Designing a minibinder against a DjlA N-terminal domain protein

The target was a co-chaperone DjlA N-terminal domain-containing protein from Bacteroidales.

Target sequence: MKYNFKEKQAIVSVVMAMAQADGVIDPNELAYFEQLQELLRISDEELCDVTATIDNDFSLLGLIVLSKMENQKKADVKKMLLQMMTSDCDLNEKELTLFNFVCRVTGMDAATDSLLGSGELDYDPTRILTADAIKKIKSAEKHLLGEGKK

Starting binder sequence: MSLIKEIAIRLAPKIYISFFLAQVVFYLAQADEESKEEIIEEFLEFVEENDLDPSDVITNLERQLAQIKREGYDNEKLIEAKEMLITALREQS

Predicted complex (target, then binder):
Amino acid sequence: MKYNFKEKQAIVSVVMAMAQADGVIDPNELAYFEQLQELLRISDEELCDVTATIDNDFSLLGLIVLSKMENQKKADVKKMLLQMMTSDCDLNEKELTLFNFVCRVTGMDAATDSLLGSGELDYDPTRILTADAIKKIKSAEKHLLGEGKK
Amino acid sequence: MSLIKEIAIRLAPKIYISFFLAQVVFYLAQADEESKEEIIEEFLEFVEENDLDPSDVITNLERQLAQIKREGYDNEKLIEAKEMLITALREQS
């Protein structure tokens, strides 16, 4: 088995968070979950167990689990996140923000070490993948907040 | 609809909020002093815009860090960041 139980929980939870990031999971993102279940070799019986314990306090634990994976597993998981992010027609700024956050914190970016794996949290949030991407994310958040306000 | 799709629709909203809280904690833990105020303001706006109950947010933050501690991972910067967010929520009310 390529992924252990906690790794399956972590992957499923982060992909669910990415799919939800823009408020509604569209049909293409829902279809991707079926592909993800096959990729992770999760039976329907195991799926109930995997999802029964990813409750409202799992995200930090999930990030730790991802950060401790071998580099090949990290590369495979990064591809799964990219596949979810590109499953709809549009790049979502909130999905990109979450993707960059997960990659940086867990060390899935080949250019950076894992912050959680180092035992130190000297993480600079302005250095998520590229400085230009960080500026776009902050600008998009301010724009969305301003446009929808009444 | 397949089982995983039904589960995703049900769980994803809570899980996304949990990851947003994790993002804020990590950003705040690593922020310089000038950025800390901006991050806290964005956090408070998120709580208000999504009609989140401050006591539920505090509970989530406490649970996440307690779970990390049980797994043997301690981090003073994460604990400090959590306390700053909890303080900001309590001062807002």

Every structure and outcome below was predicted by a model, and none was measured in an experiment.

The first mutant combined I7L and Q30E in the binder, and was predicted to hold the target about as tightly as the starting design, which remained the running best. Leucine lay against target L47 and T51 just as isoleucine had, a conservative exchange between hydrophobic isomers. Binder Q30 had no lasting partner, and glutamate only grazed target R104.

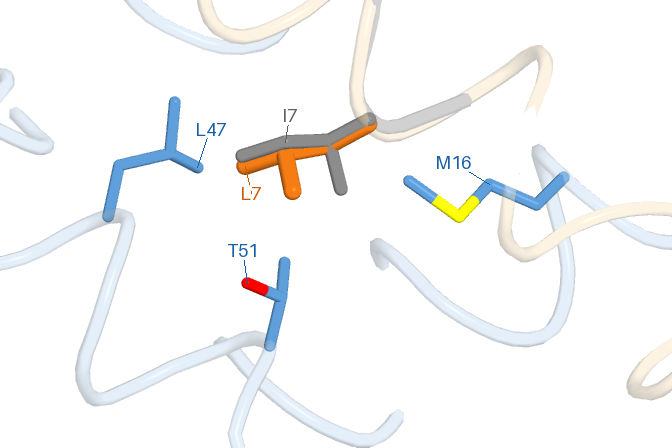
Binder mutation I7L near target M16, L47 and T51, with the old side chain gray, the new one orange and target residues blue, as in all close-ups. Only one of the repeated predictions is pictured each time, with dashes for its possible hydrogen bonds; a bond that most other predictions lack is treated as absent in the text.

For the K5A mutant, modelled binding was essentially unchanged, and the mutation was dropped. Binder K5, in the first helix, had touched target L30 and formed a salt bridge with target E34. Alanine kept only the L30 contact, while binder S18 gained a hydrogen bond to the backbone of target S59. The salt bridge appeared dispensable.

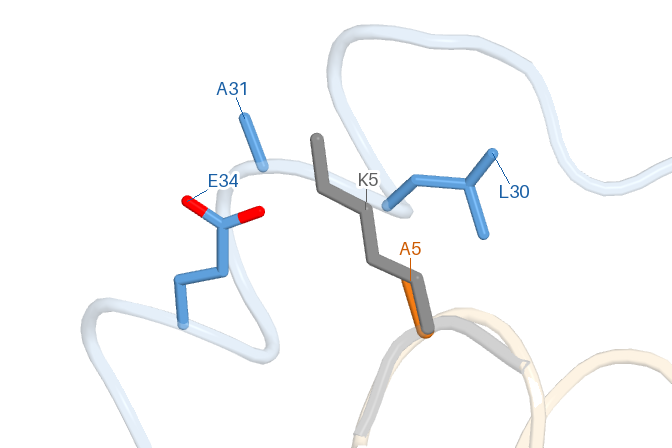
Binder mutation K5A near target L30, A31 and E34.

F19E came out as probably far looser than the running best. Binder F19, also in the first helix, had nestled among target S13, V14, A17, S59, L63 and L98. With glutamate there, the model could not place the binder reliably. A likely reason was the cost of stripping water from a charge to bury it in a largely hydrophobic pocket.

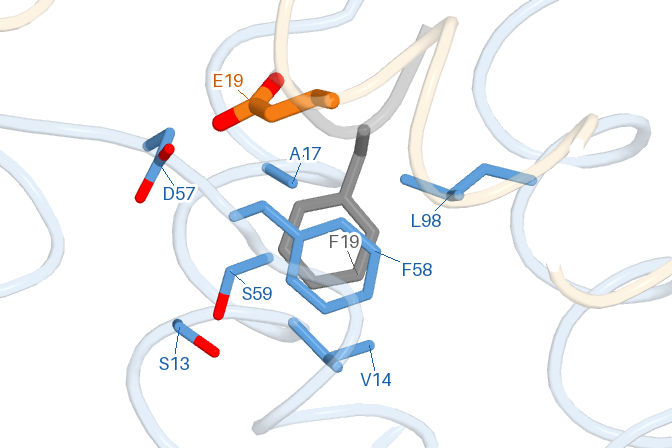
Binder mutation F19E near target S13, V14, A17, S59 and L98.

With Q23F, the target was expected to be held far more weakly. Binder Q23 had rested against target F101, and phenylalanine reached target V105 as well. However, the binder moved: despite some new contacts, its S2 lost target E34 and its L3 lost target L47. The rigid ring may have been too bulky to fit here without displacing the helix.

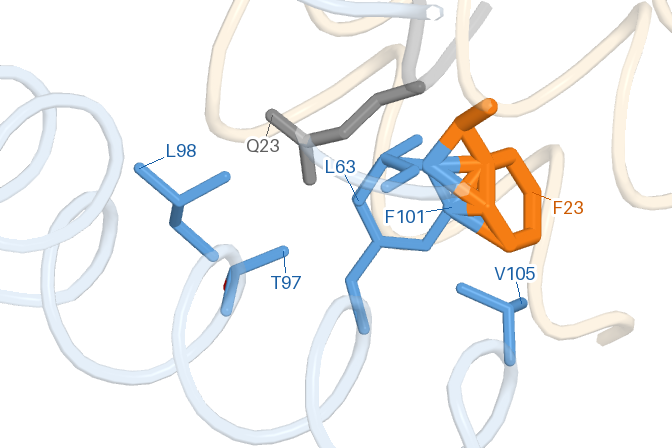
Binder mutation Q23F near target L63, L98, F101 and V105.

The F19L mutant bound no differently in the prediction, so phenylalanine stayed. Leucine gave up target S13 and V14 but kept A17, S59, L63 and L98, and its backbone formed a hydrogen bond with S59. Binder Y16 also reached target L98. The pocket seemed to need a hydrophobic occupant, though not necessarily an aromatic one.

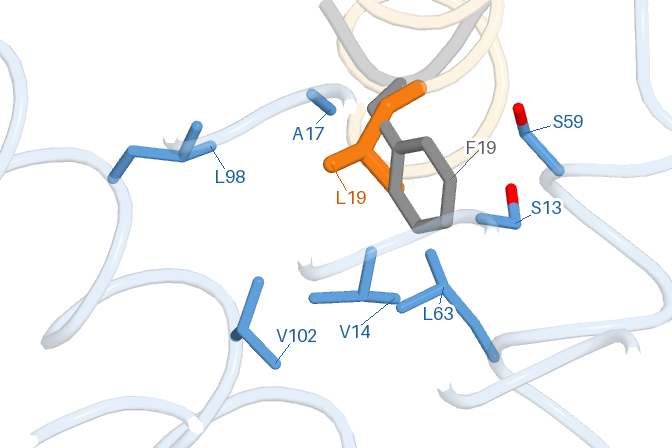
Binder mutation F19L near target V14, A17, S59, L63 and L98.

Next came I15H with Y27L, a pair predicted to be looser than the running best. Histidine kept the contacts of binder I15 with target S13, M16, A17 and I54, and added a hydrogen bond to the S13 backbone. Leucine kept the contact of binder Y27 with target F101 and added target L144, while binder Y16 lost target A17. A polar ring may have suited the mostly nonpolar surroundings of position 15 poorly, but neither mutation was tested alone.

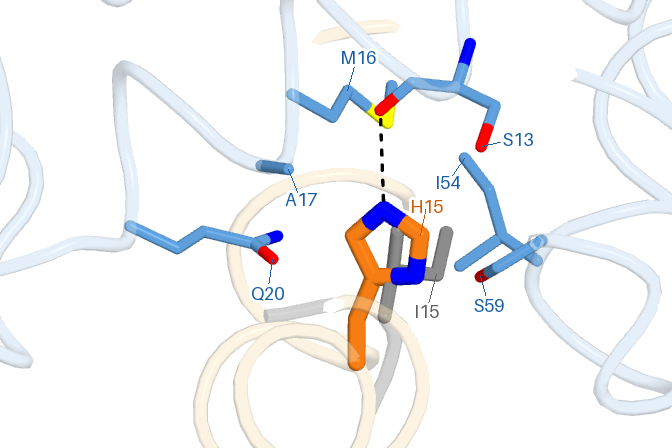
Binder mutation I15H near target S13, M16, A17 and I54.

Pairing Q30E with Y73G left the expected grip on the target about the same, and neither was adopted. This time binder E30 formed a salt bridge with target R104, while glycine removed the contact between binder loop residue Y73 and target I64. The binder settled differently, its Y16 and Y27 gaining contacts and its Q64 and I68 losing some. Gains and losses may have cancelled.

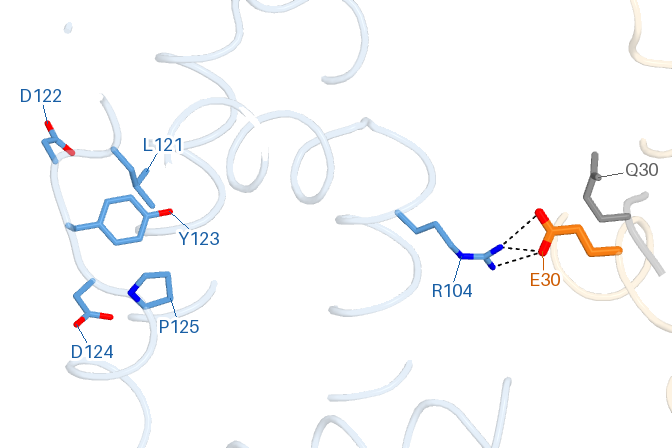
Binder mutation Q30E near target R104 and the stretch from L121 to P125.

For K5V, computed binding again matched the running best, which was retained. Valine touched target L30 and E34 but could not form lysine's salt bridge. Among small changes elsewhere, binder R63 paired with target D57. Like alanine, valine suggested that position 5 did not need a positive charge.

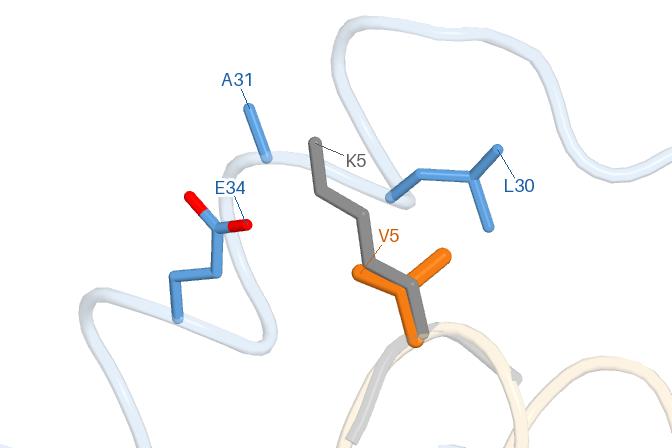
Binder mutation K5V near target L30, A31 and E34.

The mutant carrying A12L and Q64M was judged probably far looser. Binder A12 had sat against target M16 and Q20. Leucine traded M16 for target I25, and binder P13, I15 and Y16 each lost a contact, as though the larger side chain propped the helix away. In the third helix, binder Q64 had touched target D57 and L60 and formed hydrogen bonds to target S59 and the L60 backbone. Methionine merely touched L60. Crowding, lost hydrogen bonds or both could have been responsible.

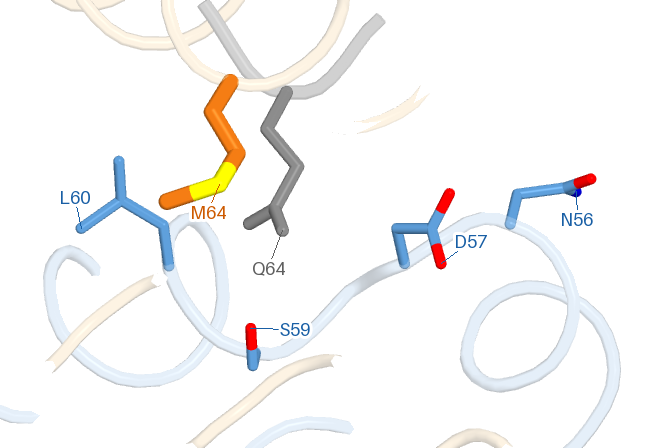
Binder mutation Q64M near target N56, D57, S59 and L60.

With E42K, the target was predicted to be held equally tightly, so the running best stood. Binder E42, in the second helix, had lain close to the like charge of target E141. Lysine removed that pairing but found no consistent partner of its own. The repulsion had probably been minor, as it often is where water screens the charges.

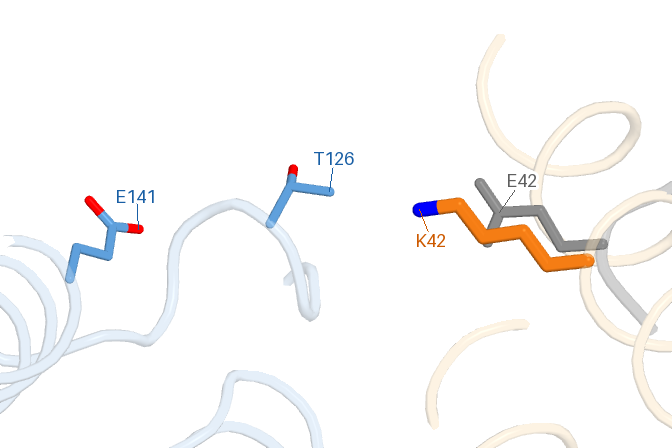
Binder mutation E42K near target T126 and E141.

The A12P mutant bound far worse in the model. Alanine had fitted against target M16 and Q20, whereas proline yielded no trustworthy arrangement of the complex. Proline lacks the amide hydrogen needed for a helical hydrogen bond, and placing one directly before binder P13 plausibly distorted the first helix.

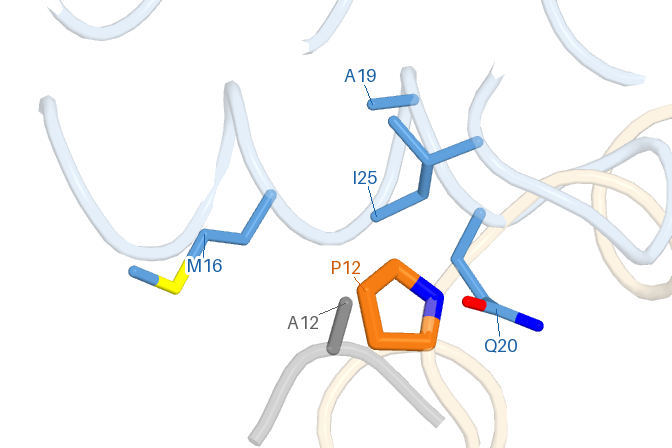
Binder mutation A12P, overlaid on the earlier design's pose, near target M16, A19, Q20 and I25.

S2N was probably indistinguishable from the running best in binding, and was not kept. In the binder's opening loop, asparagine touched target E34 and formed a hydrogen bond with it, just as serine had. Either small polar residue seemed able to serve the acidic side chain.

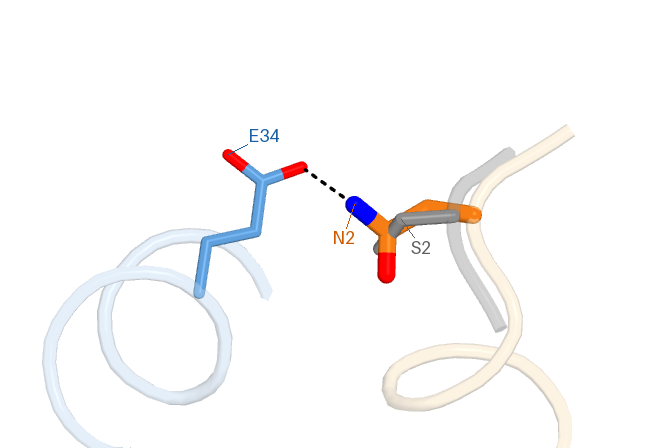
Binder mutation S2N near target E34.

With F26M, the target was expected to be held more tightly, and this mutant became the running best. Binder F26, in the first helix, had touched target L60, L63, F101 and V105, while methionine touched only L60 and V105. The contacts alone did not explain the gain. A flexible hydrophobic chain may have fitted this nonpolar surface with less strain than a rigid ring.

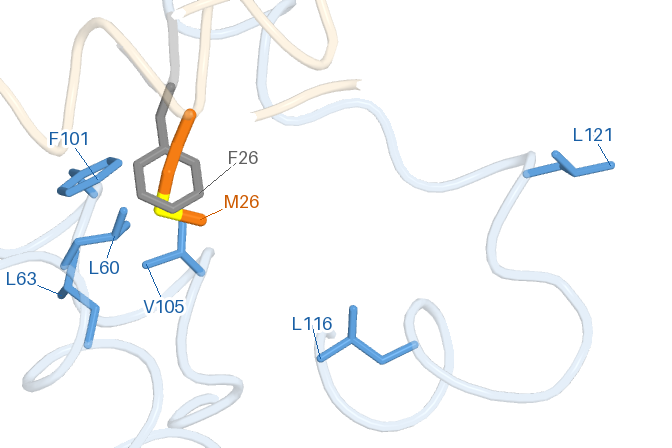
Binder mutation F26M near target L60, L63, F101 and V105.

For Q23L and Y27E, added together on top of F26M, predicted binding improved, and both were carried into the running best. Where binder Q23 had touched only target F101, leucine also reached target L63, V102 and V105. Binder Y27 had by now lain against target F101, I128 and L129. Glutamate kept F101, gave up the other two, touched V105 and formed a salt bridge with target R104. Nearby, binder F19, V24 and V25 gained hydrophobic contacts, although F19 lost target S13 and binder Y16 lost target A17.

Leucine plausibly filled a hydrophobic hollow without the bulk of the phenylalanine tried earlier, while glutamate complemented the charge at its rim. The credit could not be divided between them.

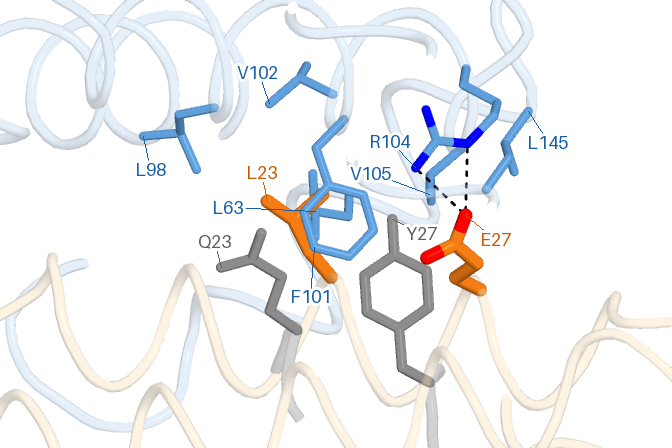
Binder mutations Q23L and Y27E near target L63, F101, V102, R104 and V105.

I15T with L78F came out as probably looser than the new running best. Binder I15 had touched target S13, M16, I54 and D55, and threonine held none of these consistently. In the fourth helix, phenylalanine made firmer contact with target I64 than binder L78 had, but binder S2 and I7 lost target E34 and L47, respectively. As with histidine, a more polar residue at position 15 accompanied a decline, though again alongside a second mutation.

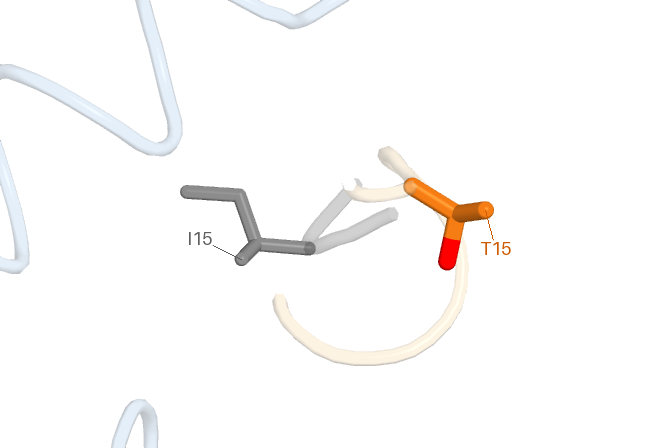
Binder mutation I15T, with the old binder overlaid on the new pose and no target residue near enough to draw.

With F19R and Q64Y, the modelled hold on the target was far weaker. Arginine touched target A17 and F58 and formed a hydrogen bond to the A17 backbone, abandoning phenylalanine's contacts with target V14, S59, L63, L98 and V102. Tyrosine still touched target L60 but lost the hydrogen bond from binder Q64 to its backbone, along with the contact to target D57. The binder was displaced, and its S2 and I4 left target E34. The pocket seemed to reject a positive charge too, although Q64Y may have contributed.

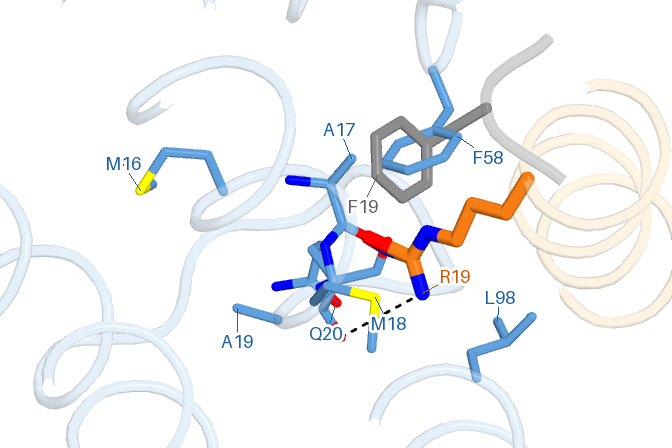
Binder mutation F19R near target M16, A17, Q20, F58 and L98.

The L3W mutant was predicted to bind worse. At the start of the first helix, tryptophan kept leucine's contact with target L47 and added target T51. However, binder S2 lost target E34 and binder I4 lost target L47, suggesting that the large ring made its own contact at its neighbours' expense.

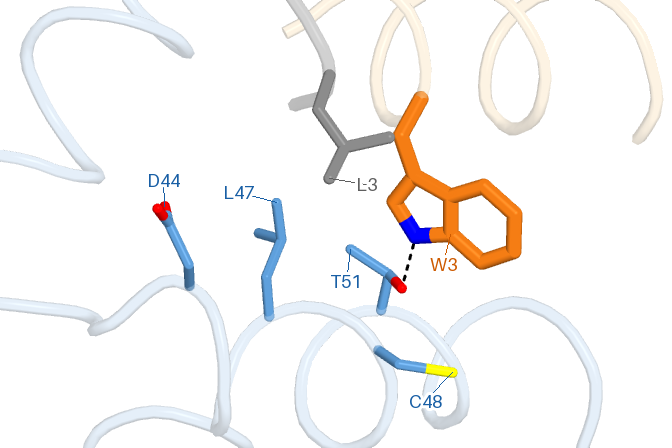
Binder mutation L3W near target D44, L47, C48 and T51.

F19D with R63Y was probably far looser than the running best. Binder F19 had filled its hydrophobic pocket and binder R63 had lain against target D57, but no dependable complex emerged for the mutant. Aspartate was the likelier cause, since glutamate alone had done the same at position 19, though R63Y was never tested separately.

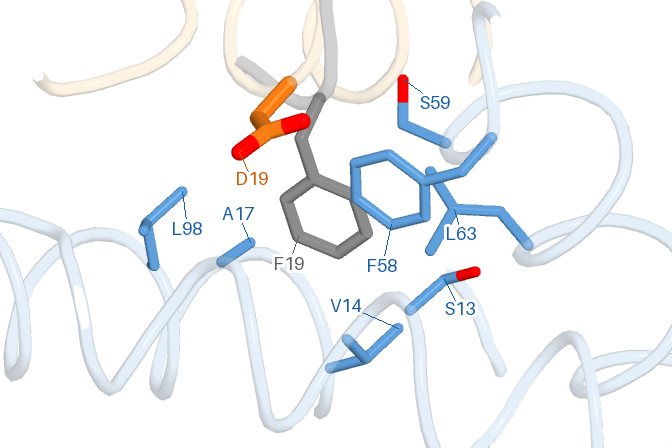
Binder mutation F19D near target V14, A17, S59, L63 and L98.

The best design overall carried Q23L, F26M and Y27E. Its interface was modelled with confidence, and it was predicted to bind far better than the starting design.

Final binder sequence: MSLIKEIAIRLAPKIYISFFLALVVMELAQADEESKEEIIEEFLEFVEENDLDPSDVITNLERQLAQIKREGYDNEKLIEAKEMLITALREQS

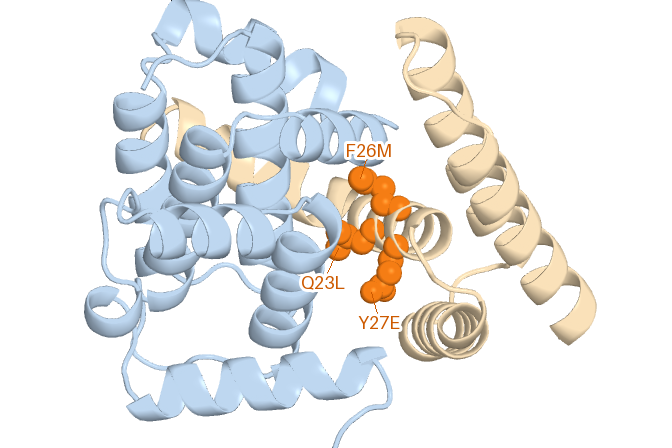
The final complex, with the target pale blue, the binder pale orange and the side chains that differ from the start as orange spheres.

The predictions favored a binder whose first helix laid well-fitted hydrophobic side chains along the target. Binder position 19 wanted phenylalanine or leucine in the pocket around target A17, L63 and L98. Methionine was preferred to phenylalanine at binder position 26, against target L60 and V105. Leucine at 23, against target L63, F101, V102 and V105, was favored as a pair with glutamate at 27, beside target R104.

On evidence drawn largely from double mutants, the predictions also favored keeping the binder's small alanine at 12 against target M16 and Q20, its isoleucine at 15 against target M16 and I54, and its glutamine at 64, hydrogen-bonded to the backbone of target L60. Binder positions 2, 5, 7, 30, 42 and 73 tolerated the substitutions tried. The changes to avoid were a charge at 19, proline at 12, and a bulky ring at 3 or 23, where extra local contact came with lost contacts elsewhere.